Mutations in a minibinder designed against the bacterial acyl-CoA thioester hydrolase YbgC

The surface of YbgC covered by the binder comprised an exposed β-strand, the loops at either end of it and the face of a neighbouring helix. The 63-residue minibinder laid its first strand alongside the target strand and rested a helix against the target helix. Everything said here about binding, structures and outcomes alike, was computed rather than measured.

Target sequence: MKPKPFKPETDNNNENYVRDKTTGLIWHRCQYRTLYADTDRSEVVYHSNYLRYFEFGRTSLMRDLAYPYKEIEAGGYVYPVFDLGISFYQPLYYDDVMYIHTRPAHLERVRLRFDYVITHAENDHLICTGFTKHCAMNLNGTPVAVDTKTVQLWKSFPQ

Starting binder sequence: MYYDLRIQPRPNETGDLEAVVEVNGEVAVIPLPGVKTLAELNKTEHIVRFADRGFELLREARQ

Modelled complex:
């Protein structure tokens, strides 16, 4: 399946956010440089490490929205992943720099979704796209409504 | 290197957790020993381990 184009434009006043010209949507952007520890003998990044890059993206987004995961968890909420997917187009190698684009997506009463796009920072090539779906739970593992501040952040995120 | 990955935790027939790992339509079902509730999948490292195990099993099945 062919990927949709991703055409990010940076805002000179806020480097943490870009607009995708293809969709008009705003994405949070952070940067990561790969390590030897991320790669196999051929210096190609192991596929499972992209899940860690997604985590880096969503935790960075929430921190920049002034609601870091540590604060969410201190309030008695956990957001385990119950579904995720990645479409993978090109590899990353040792010492490559990536941009990790993350946005809040679908919101339901007890569930939420993040979307992700990773590009190579030097040449803008599309590396992968994906999503994670999370269920809101209390510390006992019982599903609960998404916490109020998270709901507010999802609803106010620029579109 | 072009492929799709999907991972979905679910209860098995006895109510214990397992993860369905799908790579380009090929499916492996991974038991989740020591994981009793979905809440324990809050940490990405648990999901990474299931992904790694899924890739390993699917590679072995092709041999």
């Amino acid at each position: 399946m062919k990927p949709k184009p991703f055409k990010p434009e940076t805002d000179n006043n806020n480097e943490n956010y870009v607009r995708d010209k293809t969709t008009g949507l705003i994405w949070h952007r952070c940067q990561y440089r790969t390590l030897y520890a991320d790669t196999d003998r051929s210096e190609v990044v192991y596929h499972s490490n992209y899940l860690r890059y997604f985590e880096f993206g969503r935790t960075s987004l929430m921190r920049d929205l002034a609601y870091p995961y540590k604060e969410i968890e201190a309030g008695g909420y956990v957001y385990p992943v119950f579904d995720l997917g990645i479409s993978f187009y090109q590899p990353l190698y040792y010492d490559d720099v990536m941009y990790i684009h993350t946005r809040p997506a679908h919101l339901e009463r007890v569930r939420l979704r993040f979307d992700y796009v990773i590009t190579h920072a030097e040449n803008d090539h599309l590396i992968c796209t994906g999503f994670t779906k999370h269920c809101a739970m209390n510390l006992n593992g019982t599903p609960v409504a998404v916490d109020t501040k998270t709901v507010q952040l999802w609803k106010s995120f620029p579109q | 290197m072009y492929y799709d990955l999907r991972i979905q935790p679910r209860p098995n027939e006895t109510g214990d957790l397992e993860a369905v790992v799908e790579v380009n339509g090929e499916v492996a079902v991974i038991p989740l020993p020591g994981v009793k509730t979905l809440a324990e999948l809050n940490k990405t490292e648990h999901i990474v381990r299931f992904a790694d195990r899924g890739f390993e099993l699917l590679r072995e099945a092709r041999q």

In the starting model, binder residues Y3, L5 and I7 formed backbone hydrogen bonds with target F88, I86 and L84, respectively. Binder L38 reached from a loop to target P80, F82 and M137, while the binder helix covered target H47, S48, L51, R52 and E55. Each candidate was made from, and compared with, the working design, meaning the best sequence up to that point.

The mutation D4→F, in the binder's first strand, caused a large predicted loss. D4 had hydrogen-bonded to target S87, and with phenylalanine there the binder could not be placed reliably. A bulky ring may have been hard to accommodate beside the paired strands, although the uncertain model could not show this.

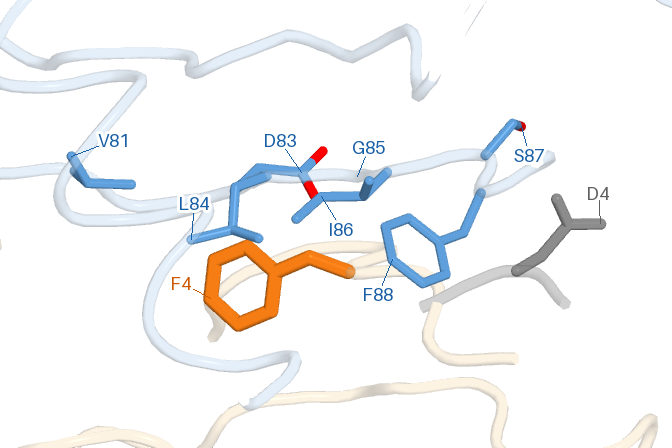
D4→F laid onto the earlier pose near target G85, I86 and S87, with the old side chain gray, the new one orange and target residues blue. The close-ups each come from a single predicted structure, whose polar contacts are dashed; only those that persist from model to model count as bonds in the text.

A large predicted loss followed T44→Y in the binder helix. The threonine had sat against target L51, R52 and E55 and hydrogen-bonded to E55 and R58. Tyrosine held no consistent contact, although binder V48 now touched target S48. Both side chains carry a hydroxyl, but tyrosine holds it much farther from the backbone, probably too far for this close-fitting, charged site.

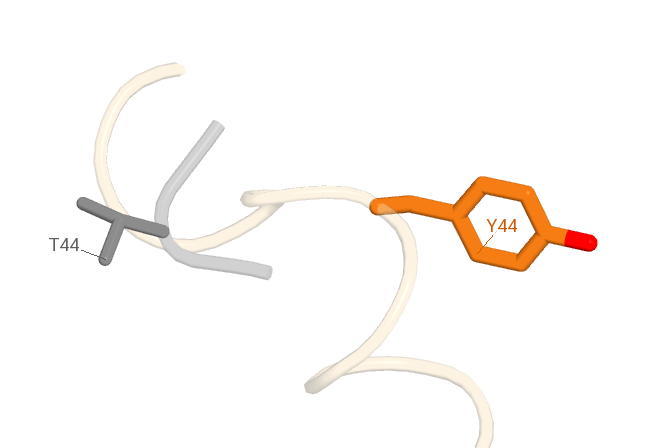
T44→Y with the old binder laid onto the new pose and no target residue near enough to draw.

L41→R, in a binder loop, gave a predicted gain and was carried forward. Leucine had only grazed target P80 and V81, and arginine similarly grazed P80 and M137. Elsewhere, binder V48 met target S48, while binder L38 left target F82 and binder Y2 lost a hydrogen bond to the backbone of target M1. These contacts did not explain the gain.

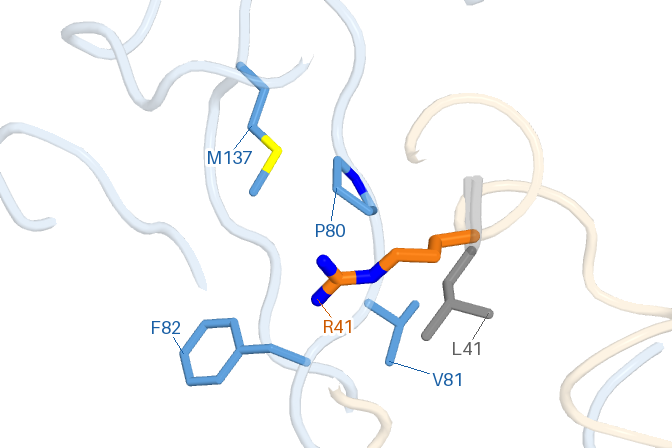
L41→R beside target P80, V81, F82 and M137.

The candidate with Q8→E in the binder strand showed a large predicted loss. Glutamine had rested on target D83, whereas the glutamate variant had no dependable placement. Repulsion between the acidic side chains was a possible cause, at least in this working design, where position 8 lay against D83.

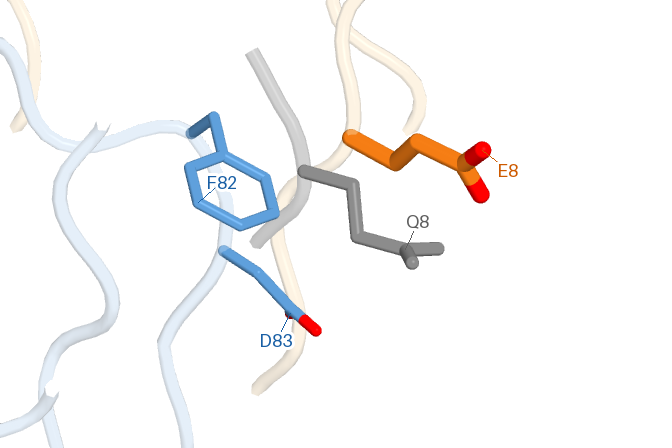
Q8→E beside target F82 and D83.

Together, the strand mutations Y3→M and P9→I produced a predicted gain, and both entered the working design. Methionine preserved the tyrosine's packing against target H47 and F88 and its backbone bond to F88. Proline had leaned on target F82, while isoleucine formed a backbone hydrogen bond with it. Binder T37 also bonded to the backbone of target G141, and binder L38 returned to F82. Binder Q8 drew away from target D83, as did binder V48 and A51 from target S48. Because proline lacks a backbone NH, replacing it plausibly extended the strand pairing, but neither mutation was tested alone.

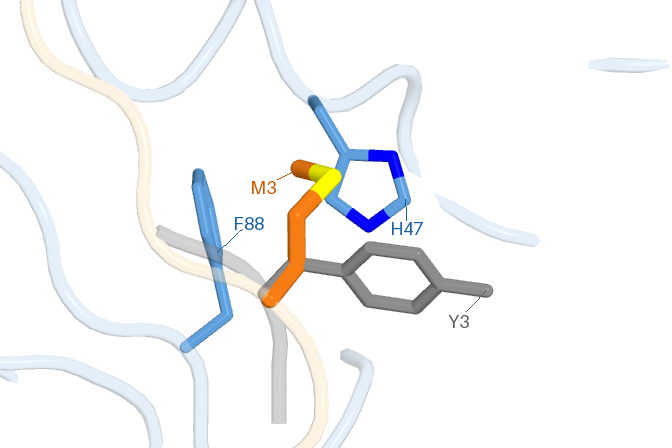
Y3→M beside target H47 and F88.

Q8→F left predicted binding about the same and was set aside. The glutamine by now only skirted target F82 and D83, whereas phenylalanine lay against D83. Binder R6 lost its packing on target F131 but also moved away from the like charge of target K133, so these effects may have cancelled.

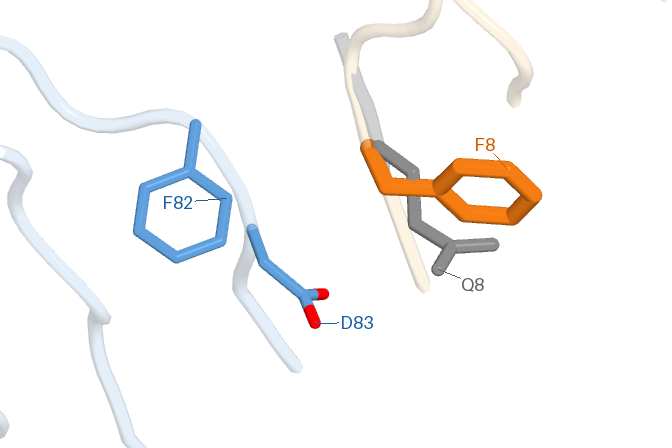
Q8→F beside target F82 and D83.

With I9→L, the prediction hardly moved, and isoleucine stayed. Both residues made the backbone bond to target F82, as expected of an interaction that does not depend on where the side chain branches.

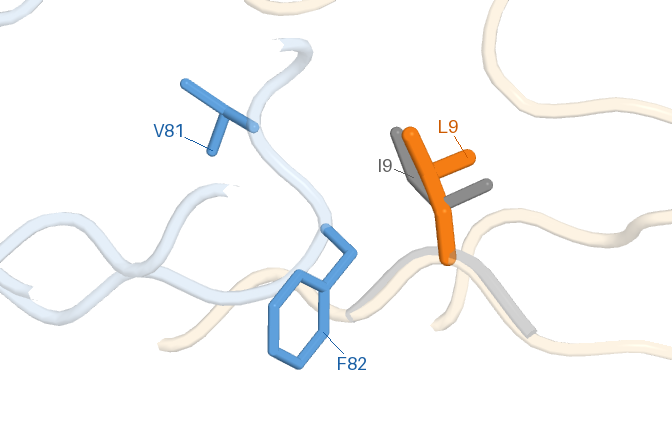
I9→L beside target V81 and F82.

Combining Y2→R with I47→Q brought neither a predicted gain nor a loss, and the pair was not kept. In the working design, Y2 hydrogen-bonded to target H47 and the F88 backbone and lay against H47, F88, Y89 and Q90. Arginine retained only the Y89 contact. In the helix, glutamine traded the isoleucine's contact with target L51 for V81 and L84, and binder V48 regained target S48. Either the tyrosine mattered less than its contacts suggested, or the helix changes compensated.

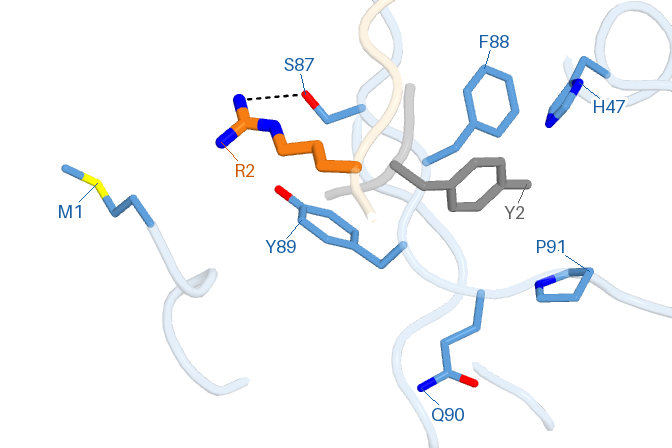
Y2→R beside target H47, F88, Y89 and Q90.

R41→L, which restored the original loop residue, yielded a predicted gain and was adopted. Arginine had no lasting target contact at this stage, and leucine merely brushed target P80, leaving the result unexplained. Since the opposite exchange had helped before positions 3 and 9 changed, the preference here appeared to depend on the rest of the binder.

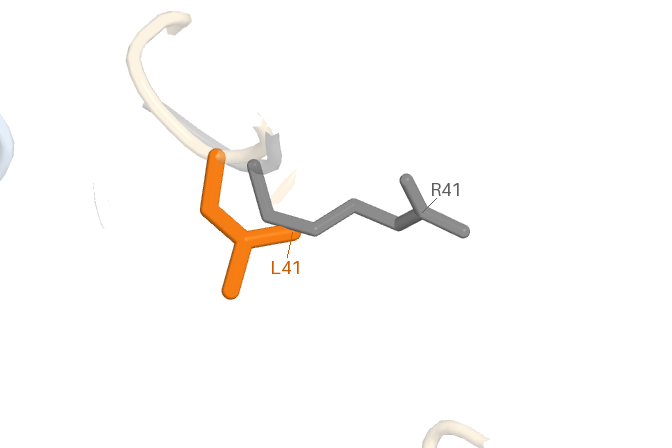
R41→L, with no target residue near enough to draw.

The paired strand mutations R6→K and I7→L were predicted to be neutral and were not retained. Arginine had formed a salt bridge with target D83 and rested on F131, close to the positive K133. The shorter lysine only approached target L84 and G85. Leucine kept the isoleucine's backbone bond and packing with L84, while binder Q8 gained contact with D83 and binder I47 left target L51. The preserved backbone pairing may have counted for more than the salt bridge.

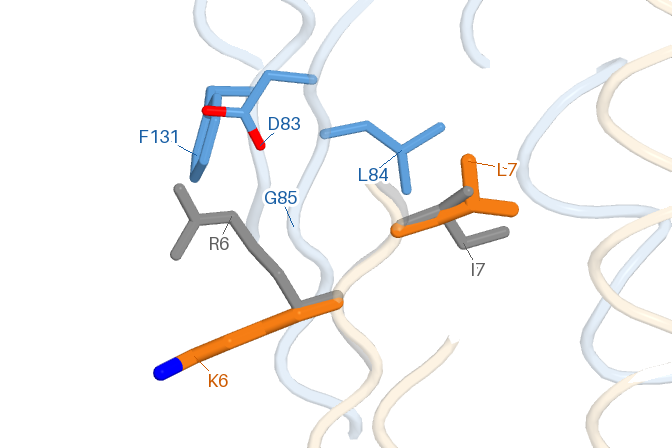
R6→K and I7→L beside target D83, L84, G85 and F131.

No appreciable predicted change came from D4→L with L38→T, so the working design stood. Leucine at position 4 packed against target S87 in place of the aspartate's hydrogen bond. In the loop, the smaller threonine kept target P80 but gave up F82 and M137. This suggested that the earlier loss with F4 reflected ring bulk or the earlier sequence background more than a missing hydrogen bond.

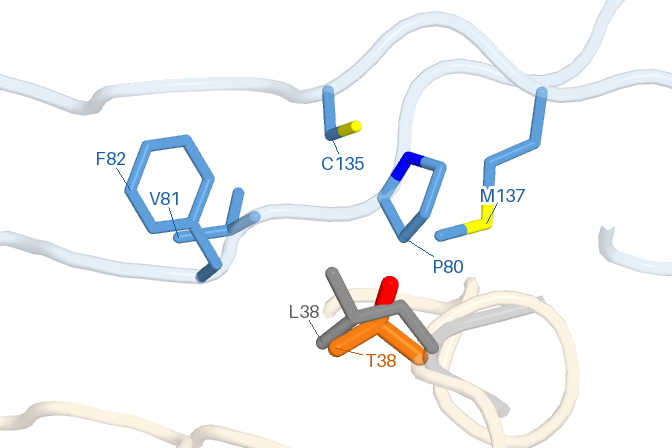
L38→T beside target P80, F82 and M137.

L5→H, in the middle of the binder strand, led to a large predicted loss. Leucine had paired its backbone with target I86. Histidine instead paired with target F88 and lay against H47 and F88, packing that binder M3 lost. The bond from binder T37 to target G141 also disappeared. The strand appeared to have slipped by two residues, perhaps because a polar ring suited the nonpolar surroundings of I86 poorly.

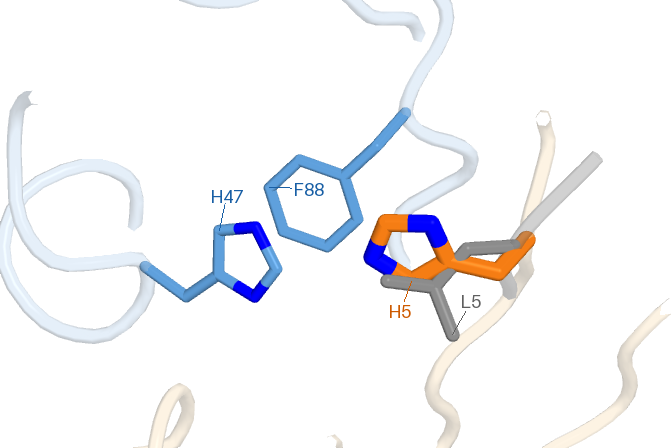
L5→H near target H47 and F88, with the old binder laid onto the new pose.

A candidate carrying Y2→R and I47→F was predicted to be level with the working design and did not replace it. Arginine exchanged the tyrosine's contacts around target H47 and F88 for packing on target M1 and a hydrogen bond to its backbone. Phenylalanine reached target V81 and L84 instead of L51, and binder Q8 touched target D83. That nonpolar patch was a reasonable match for a ring, but no net benefit emerged.

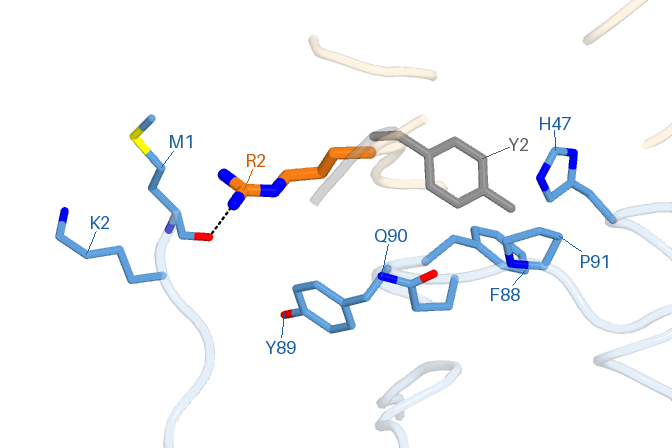
Y2→R beside target M1, H47, F88 and Y89.

On its own, R6→K made little predicted difference, and arginine remained. Lysine again gave up target D83 and F131 for a glancing approach to L84 and G85. Relief of repulsion from target K133 may have offset the lost salt bridge.

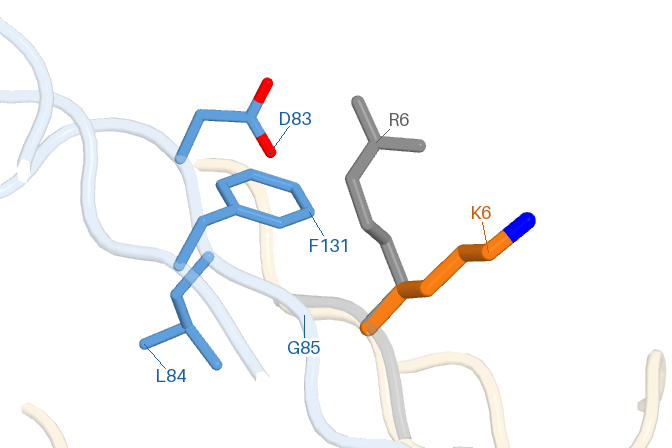
R6→K beside target D83, L84, G85 and F131.

Predicted binding held steady under D4→E and I47→K, and neither was carried forward. The longer glutamate rested on target S87 without the aspartate's hydrogen bond. Lysine moved from the isoleucine's site at target L51 to V81 and L84 and hydrogen-bonded to the V81 backbone. Its hydrocarbon stem probably let a charged residue fit this nonpolar patch.

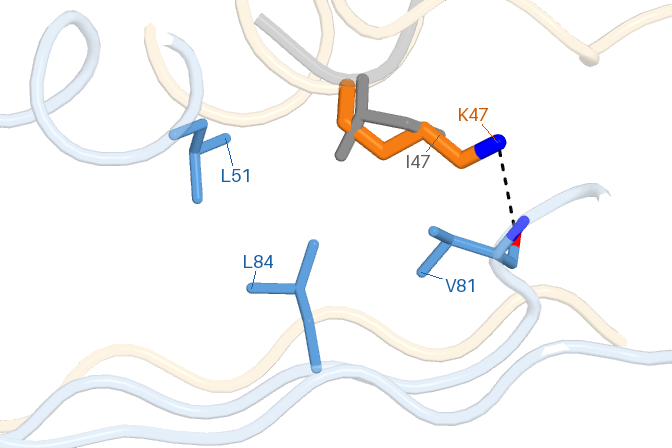
I47→K beside target L51, V81 and L84.

I47→Q alone was neutral in the prediction and was not adopted. Glutamine touched target L84 where isoleucine had touched L51, suggesting that this helix position could use either surface and did not require a hydrophobic residue.

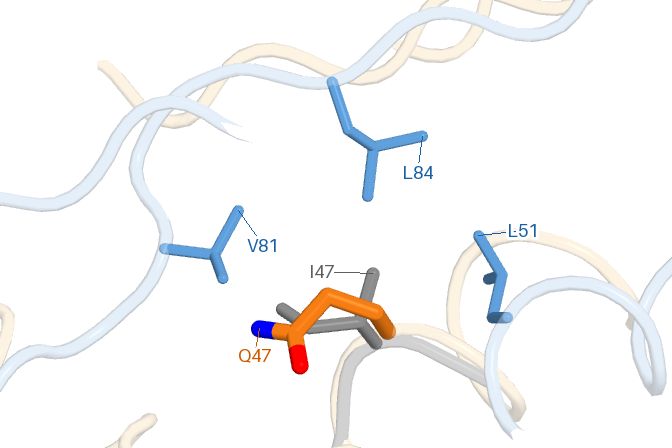
I47→Q beside target L51, V81 and L84.

I9→L, now tested with leucine at binder position 41, again gave no predicted gain or loss, and I9 was kept. Each residue both packed against target F82 and bonded to its backbone, so the two appeared interchangeable.

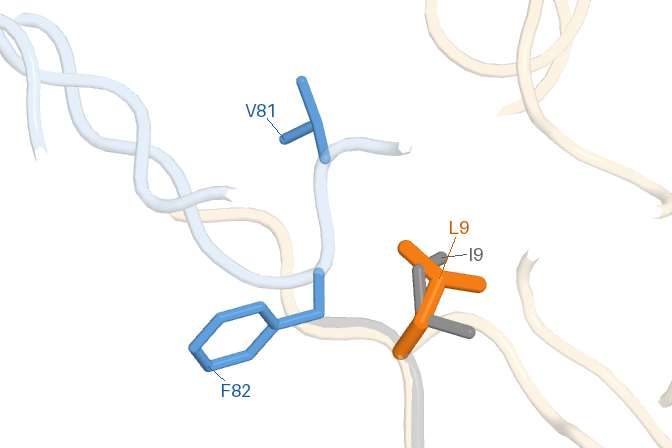
I9→L beside target V81 and F82.

Q8→E, applied to the current working design, had essentially no predicted effect and was left out. Glutamine and glutamate alike made only marginal contact with target F82 and D83. The same mutation had been costly when Q8 lay against D83, so the looser contact or the longer strand pairing may have made the charge tolerable.

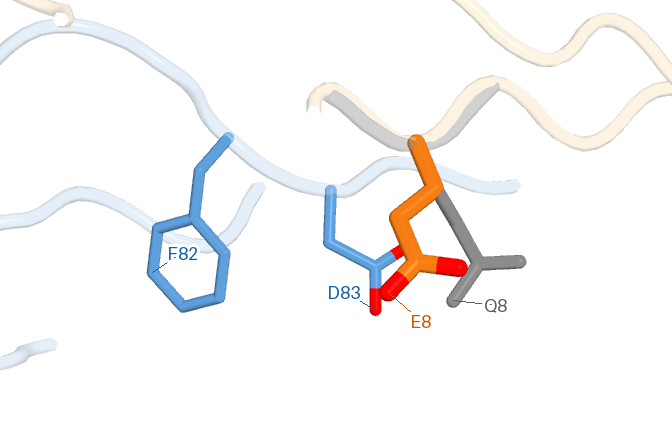
Q8→E beside target F82 and D83.

At the binder's N-terminus, M1→F with Y2→F left the prediction about unchanged and was not retained. Position 1 shifted from target S87 and Y89 to P91. Lacking the tyrosine hydroxyl, F2 made no hydrogen bond to target H47, and it kept only the contact with Y89. This end of the binder seemed to accept several arrangements.

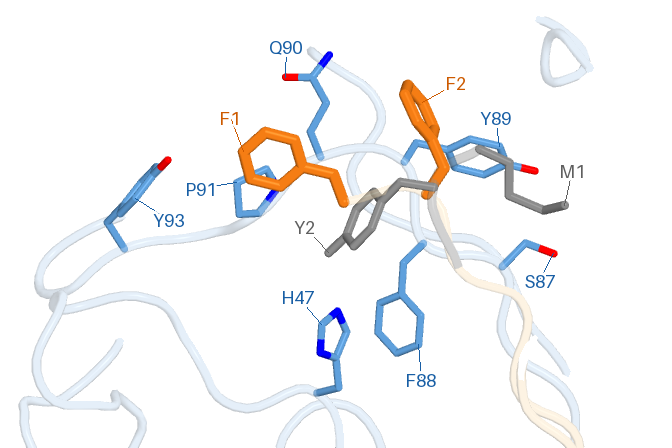
M1→F and Y2→F beside target H47, S87, Y89 and P91.

The best design overall was the one obtained after R41→L. It differed from the start only by Y3→M and P9→I, and showed a large predicted gain over it, with a confidently modelled interface.

Final binder sequence: MYMDLRIQIRPNETGDLEAVVEVNGEVAVIPLPGVKTLAELNKTEHIVRFADRGFELLREARQ

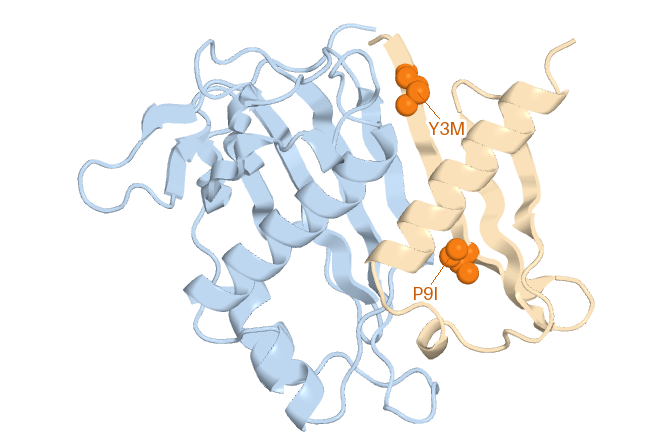
The whole final complex, with the target pale blue, the binder pale orange and the side chains from Y3→M and P9→I as orange spheres.

Overall, the predictions favored a binder strand paired in register with target F82, L84, I86 and F88 through binder positions 9, 7, 5 and 3. Isoleucine or leucine served at 9 and 7, and leucine at 5. Methionine at 3, against target H47 and F88, was favored jointly with the removal of proline at 9. In the binder helix, the predictions favored the small, hydrogen-bonding T44 beside target E55 and R58. Binder V48, D52 and F55 also met the target helix but were never varied. Binder positions 1, 2, 6, 38 and 47 tolerated the substitutions tried, several only in paired mutations, and position 41 showed no consistent preference. The predictions argued against tyrosine at 44, histidine at 5 and phenylalanine at 4, and against glutamate at 8 when that position lay against target D83.